# A nanobody against a Campylobacter DUF4878 protein

A phenylalanine sat at the very end of the target chain, offering a binder a broad aromatic ring to pack against. It belonged to a DUF4878 domain-containing protein from an unclassified Campylobacter, and the binder was a nanobody.

Target sequence: MKKLLSFATLAIMFVACGSDTPDVVVKKCYNAFFEGDAKQFAKCFYFQSEDERREYTKRLTEDLSYIKTKIVEKGGIKSIETNILDISESKAKVSSVITHNNGRTENHKMNLTKINNTWYMDEKF

Starting nanobody: QVQLQESGGGLVQAGGSLRLSCAASGYSISVYDIGWYRQAPGKEREFVAAITRGGSTNYADSVKGRFTISRDNAKNTVYLQMNSLKPEDTAVYYCAARPPGMPYAIYWGQGTQVTVSS

Predicted starting complex, target first:
């Protein structure tokens, strides 16, 4: 049992393909957000239709330009670190630490849901 | 740019009700999390209630069961129904908008005064 369990665990790790892990998703999403890439950031959320995603992207584009101005006023983003706090078959929780160039940090927790083998950021408080 | 305008504040007796509105202009609020915050004189601004883009809600313990947040994306408006009001609910109430996943709100309204007399 111990040898079989170790082999199975290792095989699962090496055969895993498809979508990014939840912590990688959150880091990519925050990078897209702070780079002002509304199209890439919109892919972080689940939408019922592509029309909804397109409308979201359109609205966010002007907001990210304004938000980028506010981020520059704070000195910009130095780093984004993410860690998985909890993970199951279809749910995950990720912590993030966003460090600004002036040394300020912002701590955030994000819930994710896996839909069709892709992790999406949940919109829960 | 999203601009937020609160309304519906005023003077009310303890035990009464008020409904606050947060009307947005410029763009649809359907892509934002919306929250209500309040600030009493000499105190820090405190969280009251929030509703996510997806409709999930959260409340401060001090208002849970008495206040209800809702959104009407077609009217570009978020509401705070405040029932069973108490003198300690007296404050300036602010609505705020946050893009999903952001650690802080980006847009703030100018606030509306709520005064609850004993």
């Amino acid at each position: 049992m111990k040898k079989l369990l170790s082999f199975a665990t290792l095989a699962i790790m090496f055969v895993a393909c498809g979508s990014d892990t939840p912590d990688v998703v959150v880091k990519k999403c925050y990078n897209a957000f702070f780079e002002g890439d509304a199209k890439q950031f919109a892919k972080c959320f689940y939408f019922q239709s592509e029309d909804e995603r397109r409308e979201y992207t359109k609205r966010l584009t002007e907001d990210l330009s304004y938000i980028k101005t506010k981020i520059v006023e704070k000195g910009g983003i130095k780093s984004i670190e993410t860690n998985i706090l909890d993970i199951s078959e279809s749910k995950a929780k990720v912590s993030s630490v966003i460090t600004h160039n002036n040394g300020r940090t912002e701590n955030h927790k994000m819930n994710l849901t896996k839909i069709n083998n892709t992790w999406y950021m949940d919109e829960k408080f | 740019q999203v601009q937020l305008q609160e309304s519906g504040g005023g003077l009310v007796q303890a035990g009464g009700s008020l409904r606050l509105s947060c009307a947005a202009s410029g763009y649809s609020i359907s892509v934002y999390d919306i929250g209500w915050y309040r600030q009493a004189p000499g105190k820090e601004r405190e969280f009251v209630a929030a509703i996510t883009r997806g409709g999930s809600t959260n409340y401060a313990d001090s208002v849970k069961g008495r206040f209800t947040i809702s959104r009407d994306n077609a009217k570009n408006t978020v509401y705070l129904q405040m029932n069973s009001l108490k003198p300690e609910d007296t404050a300036v109430y602010y609505c705020a908008a946050r893009p999903p996943g952001m650690p802080y709100a980006i847009y703030w309204g100018q606030g509306t005064q709520v005064t609850v007399s004993s």

Every structure and effect described here was computed from models of the interface, with nothing measured. Residues are numbered sequentially along each chain, without an antibody numbering scheme. Each step was compared with the parent sequence, meaning the best design up to that point.

## The edges of CDR3

The first mutation was Ala105Arg, at a CDR3 position with no consistent target contact. With it in place, the binder was predicted to underperform the parent sequence. The variant had no reliable pose, so its contacts could not explain why.

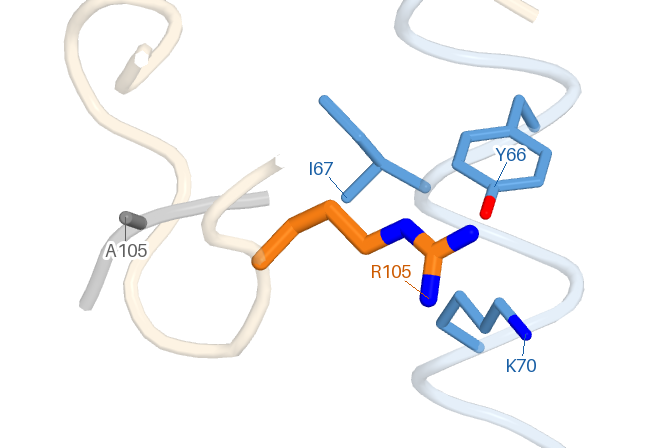
Ala105Arg overlaid on the parent's pose near target Tyr66, Ile67 and Lys70, with the old side chain gray, the new one orange and target residues blue. In every panel, a dashed line is a polar contact in that particular model; some don't hold up in repeat predictions, and the text doesn't count them.

Pro103Lys replaced a proline that only grazed the target's Glu106 and His108. In predicted binding, the advantage went to the parent sequence. Again the pose was uncertain, though losing proline's rigidity may have loosened the loop.

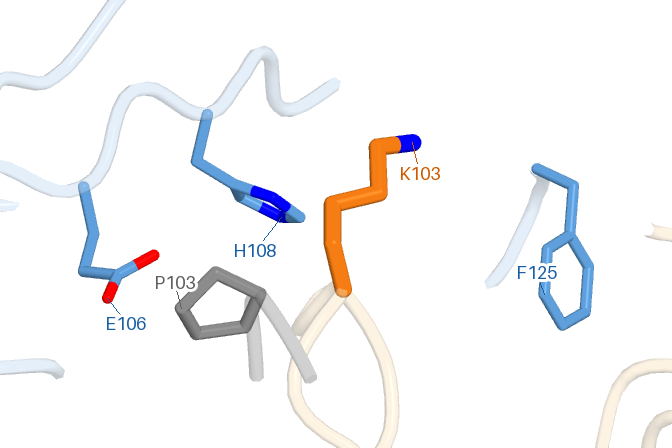
Pro103Lys overlaid on the parent's pose near target Glu106, His108 and Phe125.

## CDR1 against the helix

The binder's Tyr32 packed against the target's Asp63 and hydrogen-bonded to it. Where Tyr32Asn was made, predicted affinity slipped. No dependable pose emerged, but asparagine was plausibly too short to stand in for the ring.

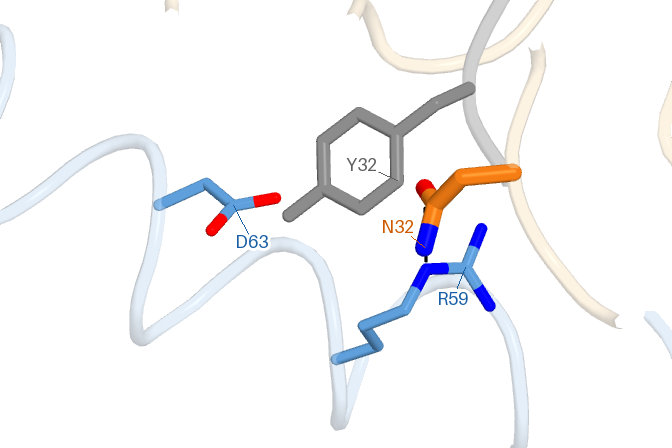
Tyr32Asn with target Arg59 and Asp63.

Next door, Val31Ser changed a residue resting on the target's Tyr56 and Arg59. Its modelled effect was to reduce binding. This variant could not be placed with confidence either; a small polar serine probably offered less packing surface than valine.

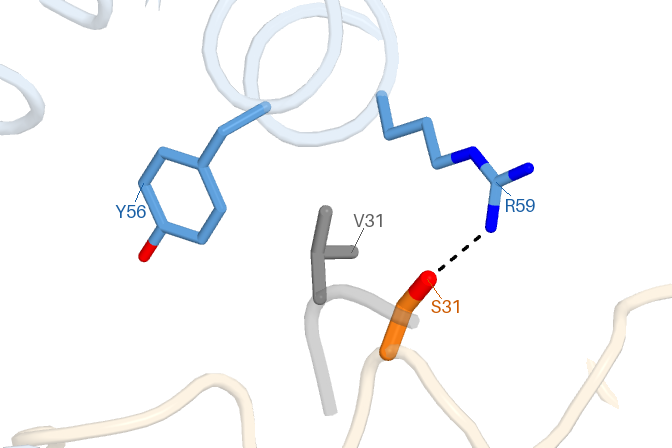
Val31Ser with target Tyr56 and Arg59.

## Around the target's tail

Gly54Asp added an acid at a CDR2 position that had no regular partner on the target. The variant was dropped, as it was predicted to bind worse. Its pose was unresolved, so repulsion from the target's nearby Glu123 was only a possible cause.

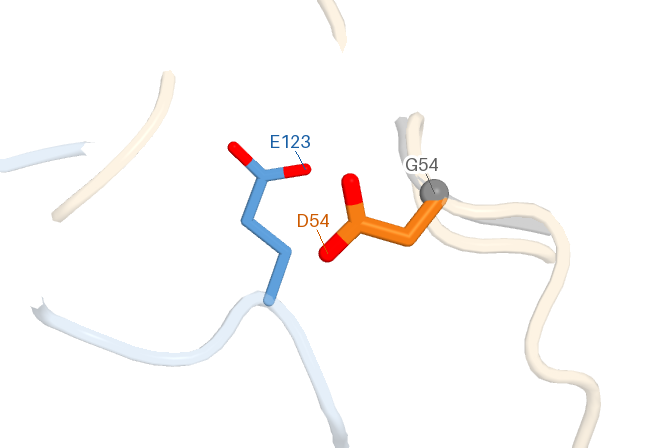
Gly54Asp overlaid on the parent's pose near target Glu123.

Asn58Ser shortened a binder side chain lying against the target's terminal Phe125. The result was predicted to bind as tightly as the parent sequence. Serine still touched the ring, suggesting that the amide was dispensable, and Asn58 stayed.

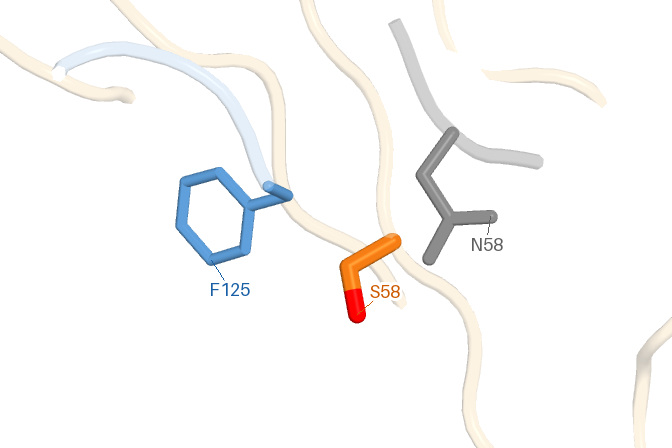
Asn58Ser with target Phe125.

One step combined Asp33Asn and Pro99Leu. The binder's Asp33 had packed on the target's Phe125, and its Pro99 on the target's Phe33. With both mutations in place, the binder was predicted to outperform the parent sequence, and both were carried forward.

Asn33 kept the Phe125 contact and hydrogen-bonded to the backbone of the target's Lys124, while Leu99 lay against Tyr56, Leu60 and Asp63. Removing a charge beside the tail and adding hydrophobic bulk against the helix could each have helped, but neither was tested alone.

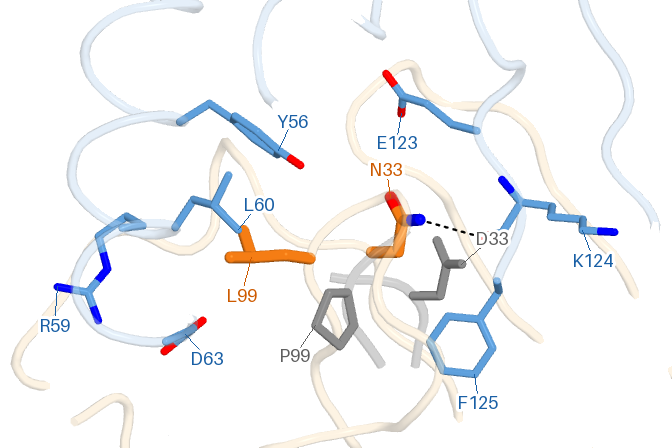
Asp33Asn and Pro99Leu with target Tyr56, Arg59, Leu60, Asp63, Lys124 and Phe125.

## CDR1 near Arg59

Tyr27Val and Val31Ala trimmed CDR1. In the new parent sequence, Tyr27 leaned on the target's Arg59, and Val31 on Glu55, Tyr56 and Arg59. The predicted binding comparison favored the parent. Both smaller residues still reached Arg59, but Ala31 lost Glu55 and Tyr56. That fitted the serine result at position 31, although Tyr27Val may have shared the blame.

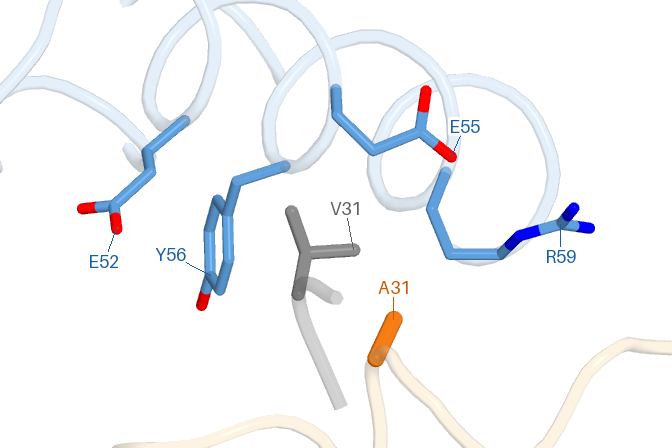
Val31Ala with target Glu52, Glu55, Tyr56 and Arg59.

## CDR2 beside Tyr46 and Glu123

Gly54Arg put a long, basic side chain where glycine just brushed the target's Glu123. Predicted affinity climbed sharply, and the variant became the parent sequence. Arg54 made only glancing contact with the target's Tyr46 and Glu123, too little to explain so large a gain. A positive charge may have suited this acidic neighborhood, in contrast to the earlier aspartate.

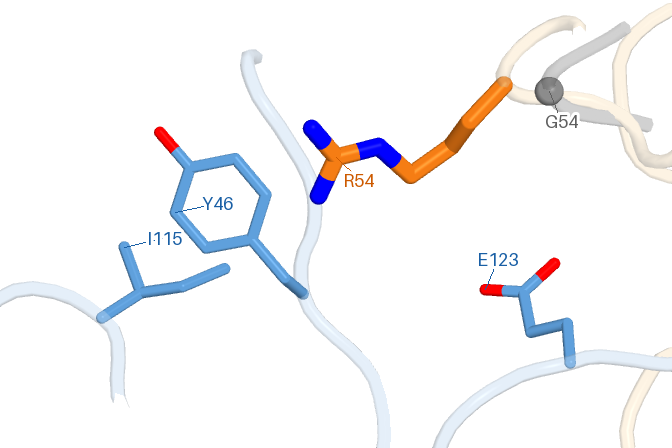
Gly54Arg with target Tyr46, Ile115 and Glu123.

Arg53Asn and Arg54Tyr then removed that arginine and its neighbor. Arg53 had hydrogen-bonded to the backbone of the target's Tyr46, packed on Phe47 and formed a salt bridge with Glu123; Arg54 had skimmed Tyr46 and Glu123. What the pair did to predicted binding was essentially nothing, and the arginines stayed.

Asn53 preserved the backbone bond and the Phe47 contact, while Tyr54 packed on the target's Tyr46 and Ile115 and hydrogen-bonded to Asp122. These new contacts may have offset the lost salt bridge. Positive charge was evidently not the only option here.

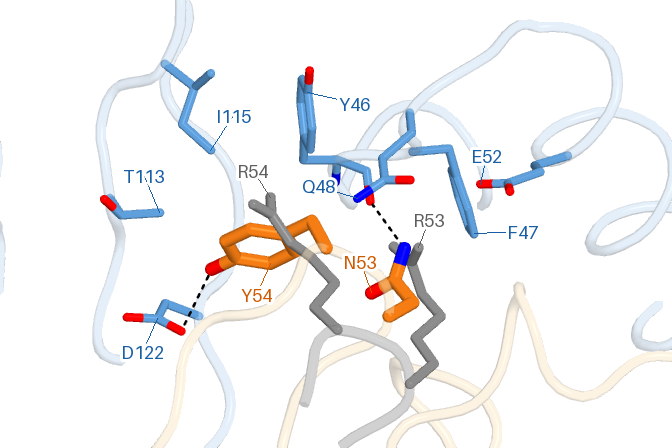
Arg53Asn and Arg54Tyr with target Tyr46, Phe47, Ile115 and Asp122.

## CDR3 near Asp63 and Tyr66

Ala105Arg came up again, now alongside Asn33, Arg54 and Leu99, with the alanine still lacking a consistent contact. This variant was a keeper, predicted to bind better than the parent sequence. Arg105 packed against the target's Asp63 and Tyr66, where a long cationic side chain could complement both an acid and an aromatic ring. Since the same mutation had lost earlier, the intervening changes had probably positioned the loop to use it.

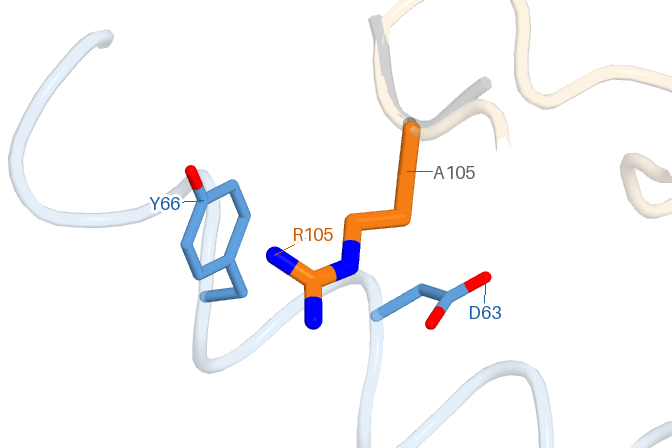
Ala105Arg with target Asp63 and Tyr66.

Arg105Tyr exchanged that arginine on Asp63 and Tyr66 for an aromatic residue. The resulting nanobody was predicted to be a looser binder than the parent sequence. Tyr105 found no stable partner and the pose shifted, with the binder's Val31 leaving Tyr56 and its Tyr37 leaving Phe125. Bulk alone apparently could not replace arginine's flexibility and charge.

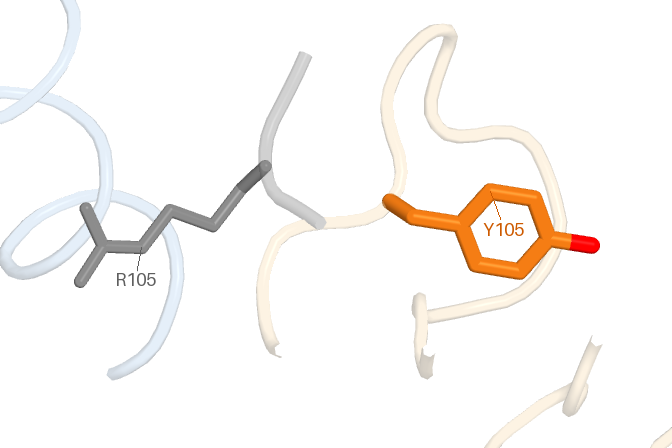
Arg105Tyr with the old binder overlaid on the new pose, and no target residue near enough to draw.

## CDR2 and the Tyr46 loop

Arg54Ile altered a side chain that by now packed on the target's Tyr46. With isoleucine in place, the binder was predicted to underperform the parent sequence. Ile54 held no lasting contact, and a branched, purely hydrophobic group may have been a poor match for the polar surroundings.

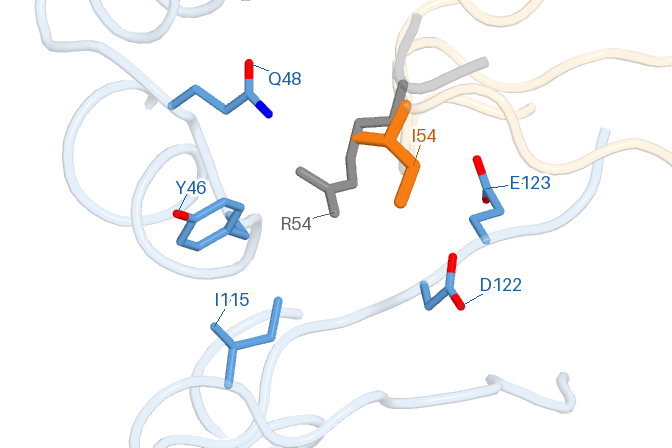
Arg54Ile with target Tyr46, Gln48, Ile115, Asp122 and Glu123.

Arg53Tyr replaced a residue that bonded to the target's Tyr46 backbone, packed on Phe47 and formed salt bridges with Glu52 and Glu123. Against the parent sequence, predicted binding was a tie, so Arg53 remained. Tyr53 retained the backbone bond and packed on Tyr46 and Phe47, while the binder's Arg54 picked up a salt bridge to Asp122. Together these probably compensated for the lost charge pairs.

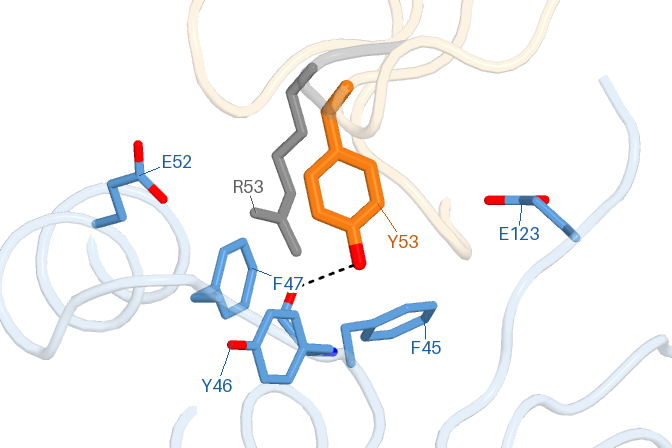
Arg53Tyr with target Phe45, Tyr46, Phe47, Glu52 and Glu123.

## CDR1 facing the helix

By this stage the binder's Tyr32 only brushed the target's Arg59. Where Tyr32Asp was made, predicted affinity fell. Asp32 did form a salt bridge with Arg59, but the binder's Tyr107 lost its packing on Asp63. Taken with the asparagine result, this suggested that the ring supported the surrounding interface in a way short polar residues could not.

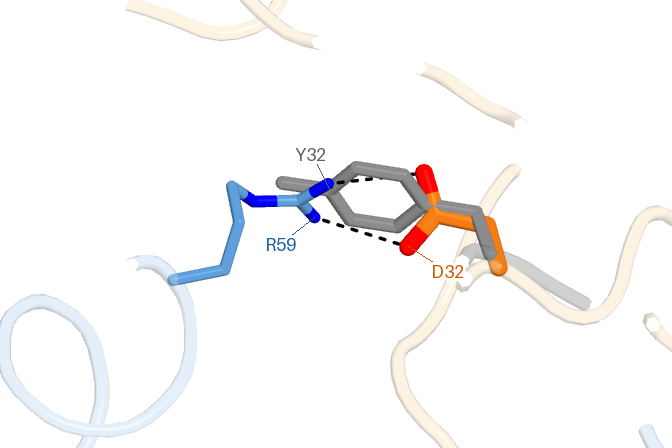
Tyr32Asp with target Arg59.

## The CDR2 tip

Arg53Tyr was also paired with Arg54Asn, replacing both the arginine that bridged to the target's Glu52 and Glu123 and the one resting on Tyr46. The combination did essentially nothing to modelled binding and was not adopted. Tyr53 again held the Tyr46 backbone and Phe47, whereas Asn54 had no persistent contact. The binder's Arg98 formed a salt bridge with Glu123, perhaps making up the difference. In this setting, at least, position 54 could do without a charge or a direct contact.

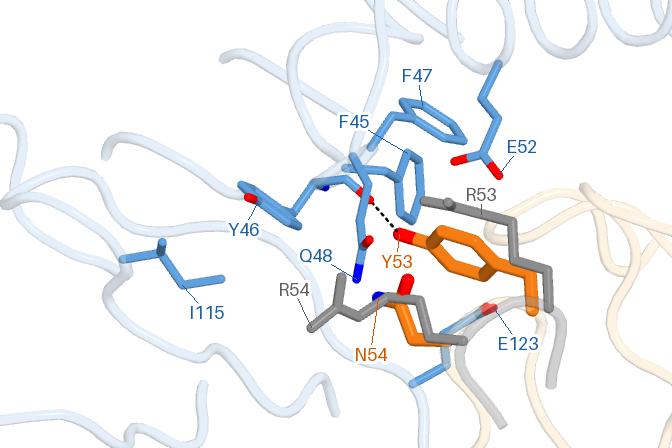
Arg53Tyr and Arg54Asn with target Tyr46, Phe47, Glu52, Ile115 and Glu123.

## CDR3 among the phenylalanines

The binder's Gly101 lightly touched the target's Phe33, Phe41 and Phe45. The Gly101Ser variant was dropped, with weaker predicted binding than the parent sequence. Serine grazed those rings along with Tyr56 and Leu60, but neighboring Met102 lost its packing on the target's Asp63, Leu64 and Ile67. Even a small polar side chain probably disturbed the loop's fit in this hydrophobic space.

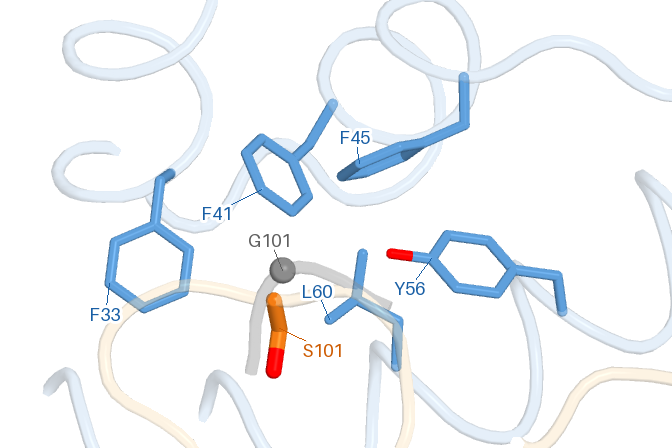
Gly101Ser with target Phe33, Phe41, Phe45, Tyr56 and Leu60.

## What the target wanted

The best design carried Asp33Asn, Gly54Arg, Pro99Leu and Ala105Arg. It had a confidently modelled interface and was predicted to bind far better than the starting nanobody.

Best design: QVQLQESGGGLVQAGGSLRLSCAASGYSISVYNIGWYRQAPGKEREFVAAITRRGSTNYADSVKGRFTISRDNAKNTVYLQMNSLKPEDTAVYYCAARLPGMPYRIYWGQGTQVTVSS

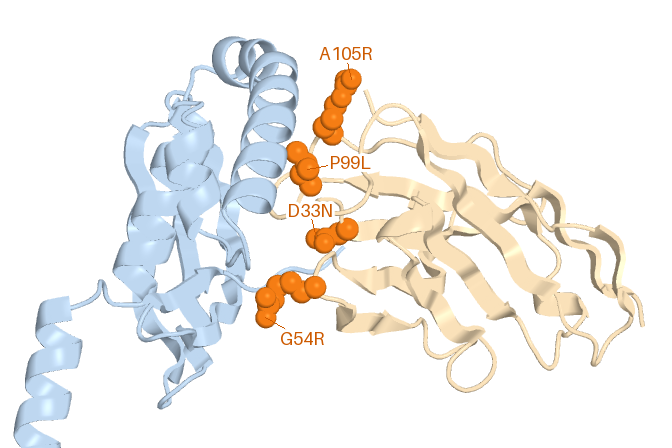
The whole final complex, with the target pale blue, the binder pale orange and side chains that differ from the start as orange spheres.

The predictions favored a hydrophobic CDR3 core. The binder's Leu99, Pro100, Met102 and Tyr104 covered the target's Phe33, Phe45, Tyr56, Leu60, Leu64 and Ile67, with glycine preferred at 101. Beside them, Arg105 met Asp63 and Tyr66, though it helped only after other mutations, and Tyr107 hydrogen-bonded to Asp63. The target's Phe125 was held by the binder's Tyr37, Ala50, Ala96 and Arg98. Asn33 ended without a steady contact, leaving its contribution uncertain.

In CDR2, the models favored arginine at 54, with tyrosine or asparagine tolerated when 53 also changed. Position 53 accepted arginine, tyrosine or, in a paired change, asparagine, each keeping the Tyr46 backbone bond and Phe47 packing. CDR1 fared best with Tyr27, Val31 and Tyr32 intact. The predictions argued against shrinking 31 or 32, and against aspartate or isoleucine at 54, serine at 101, lysine at 103 and tyrosine at 105.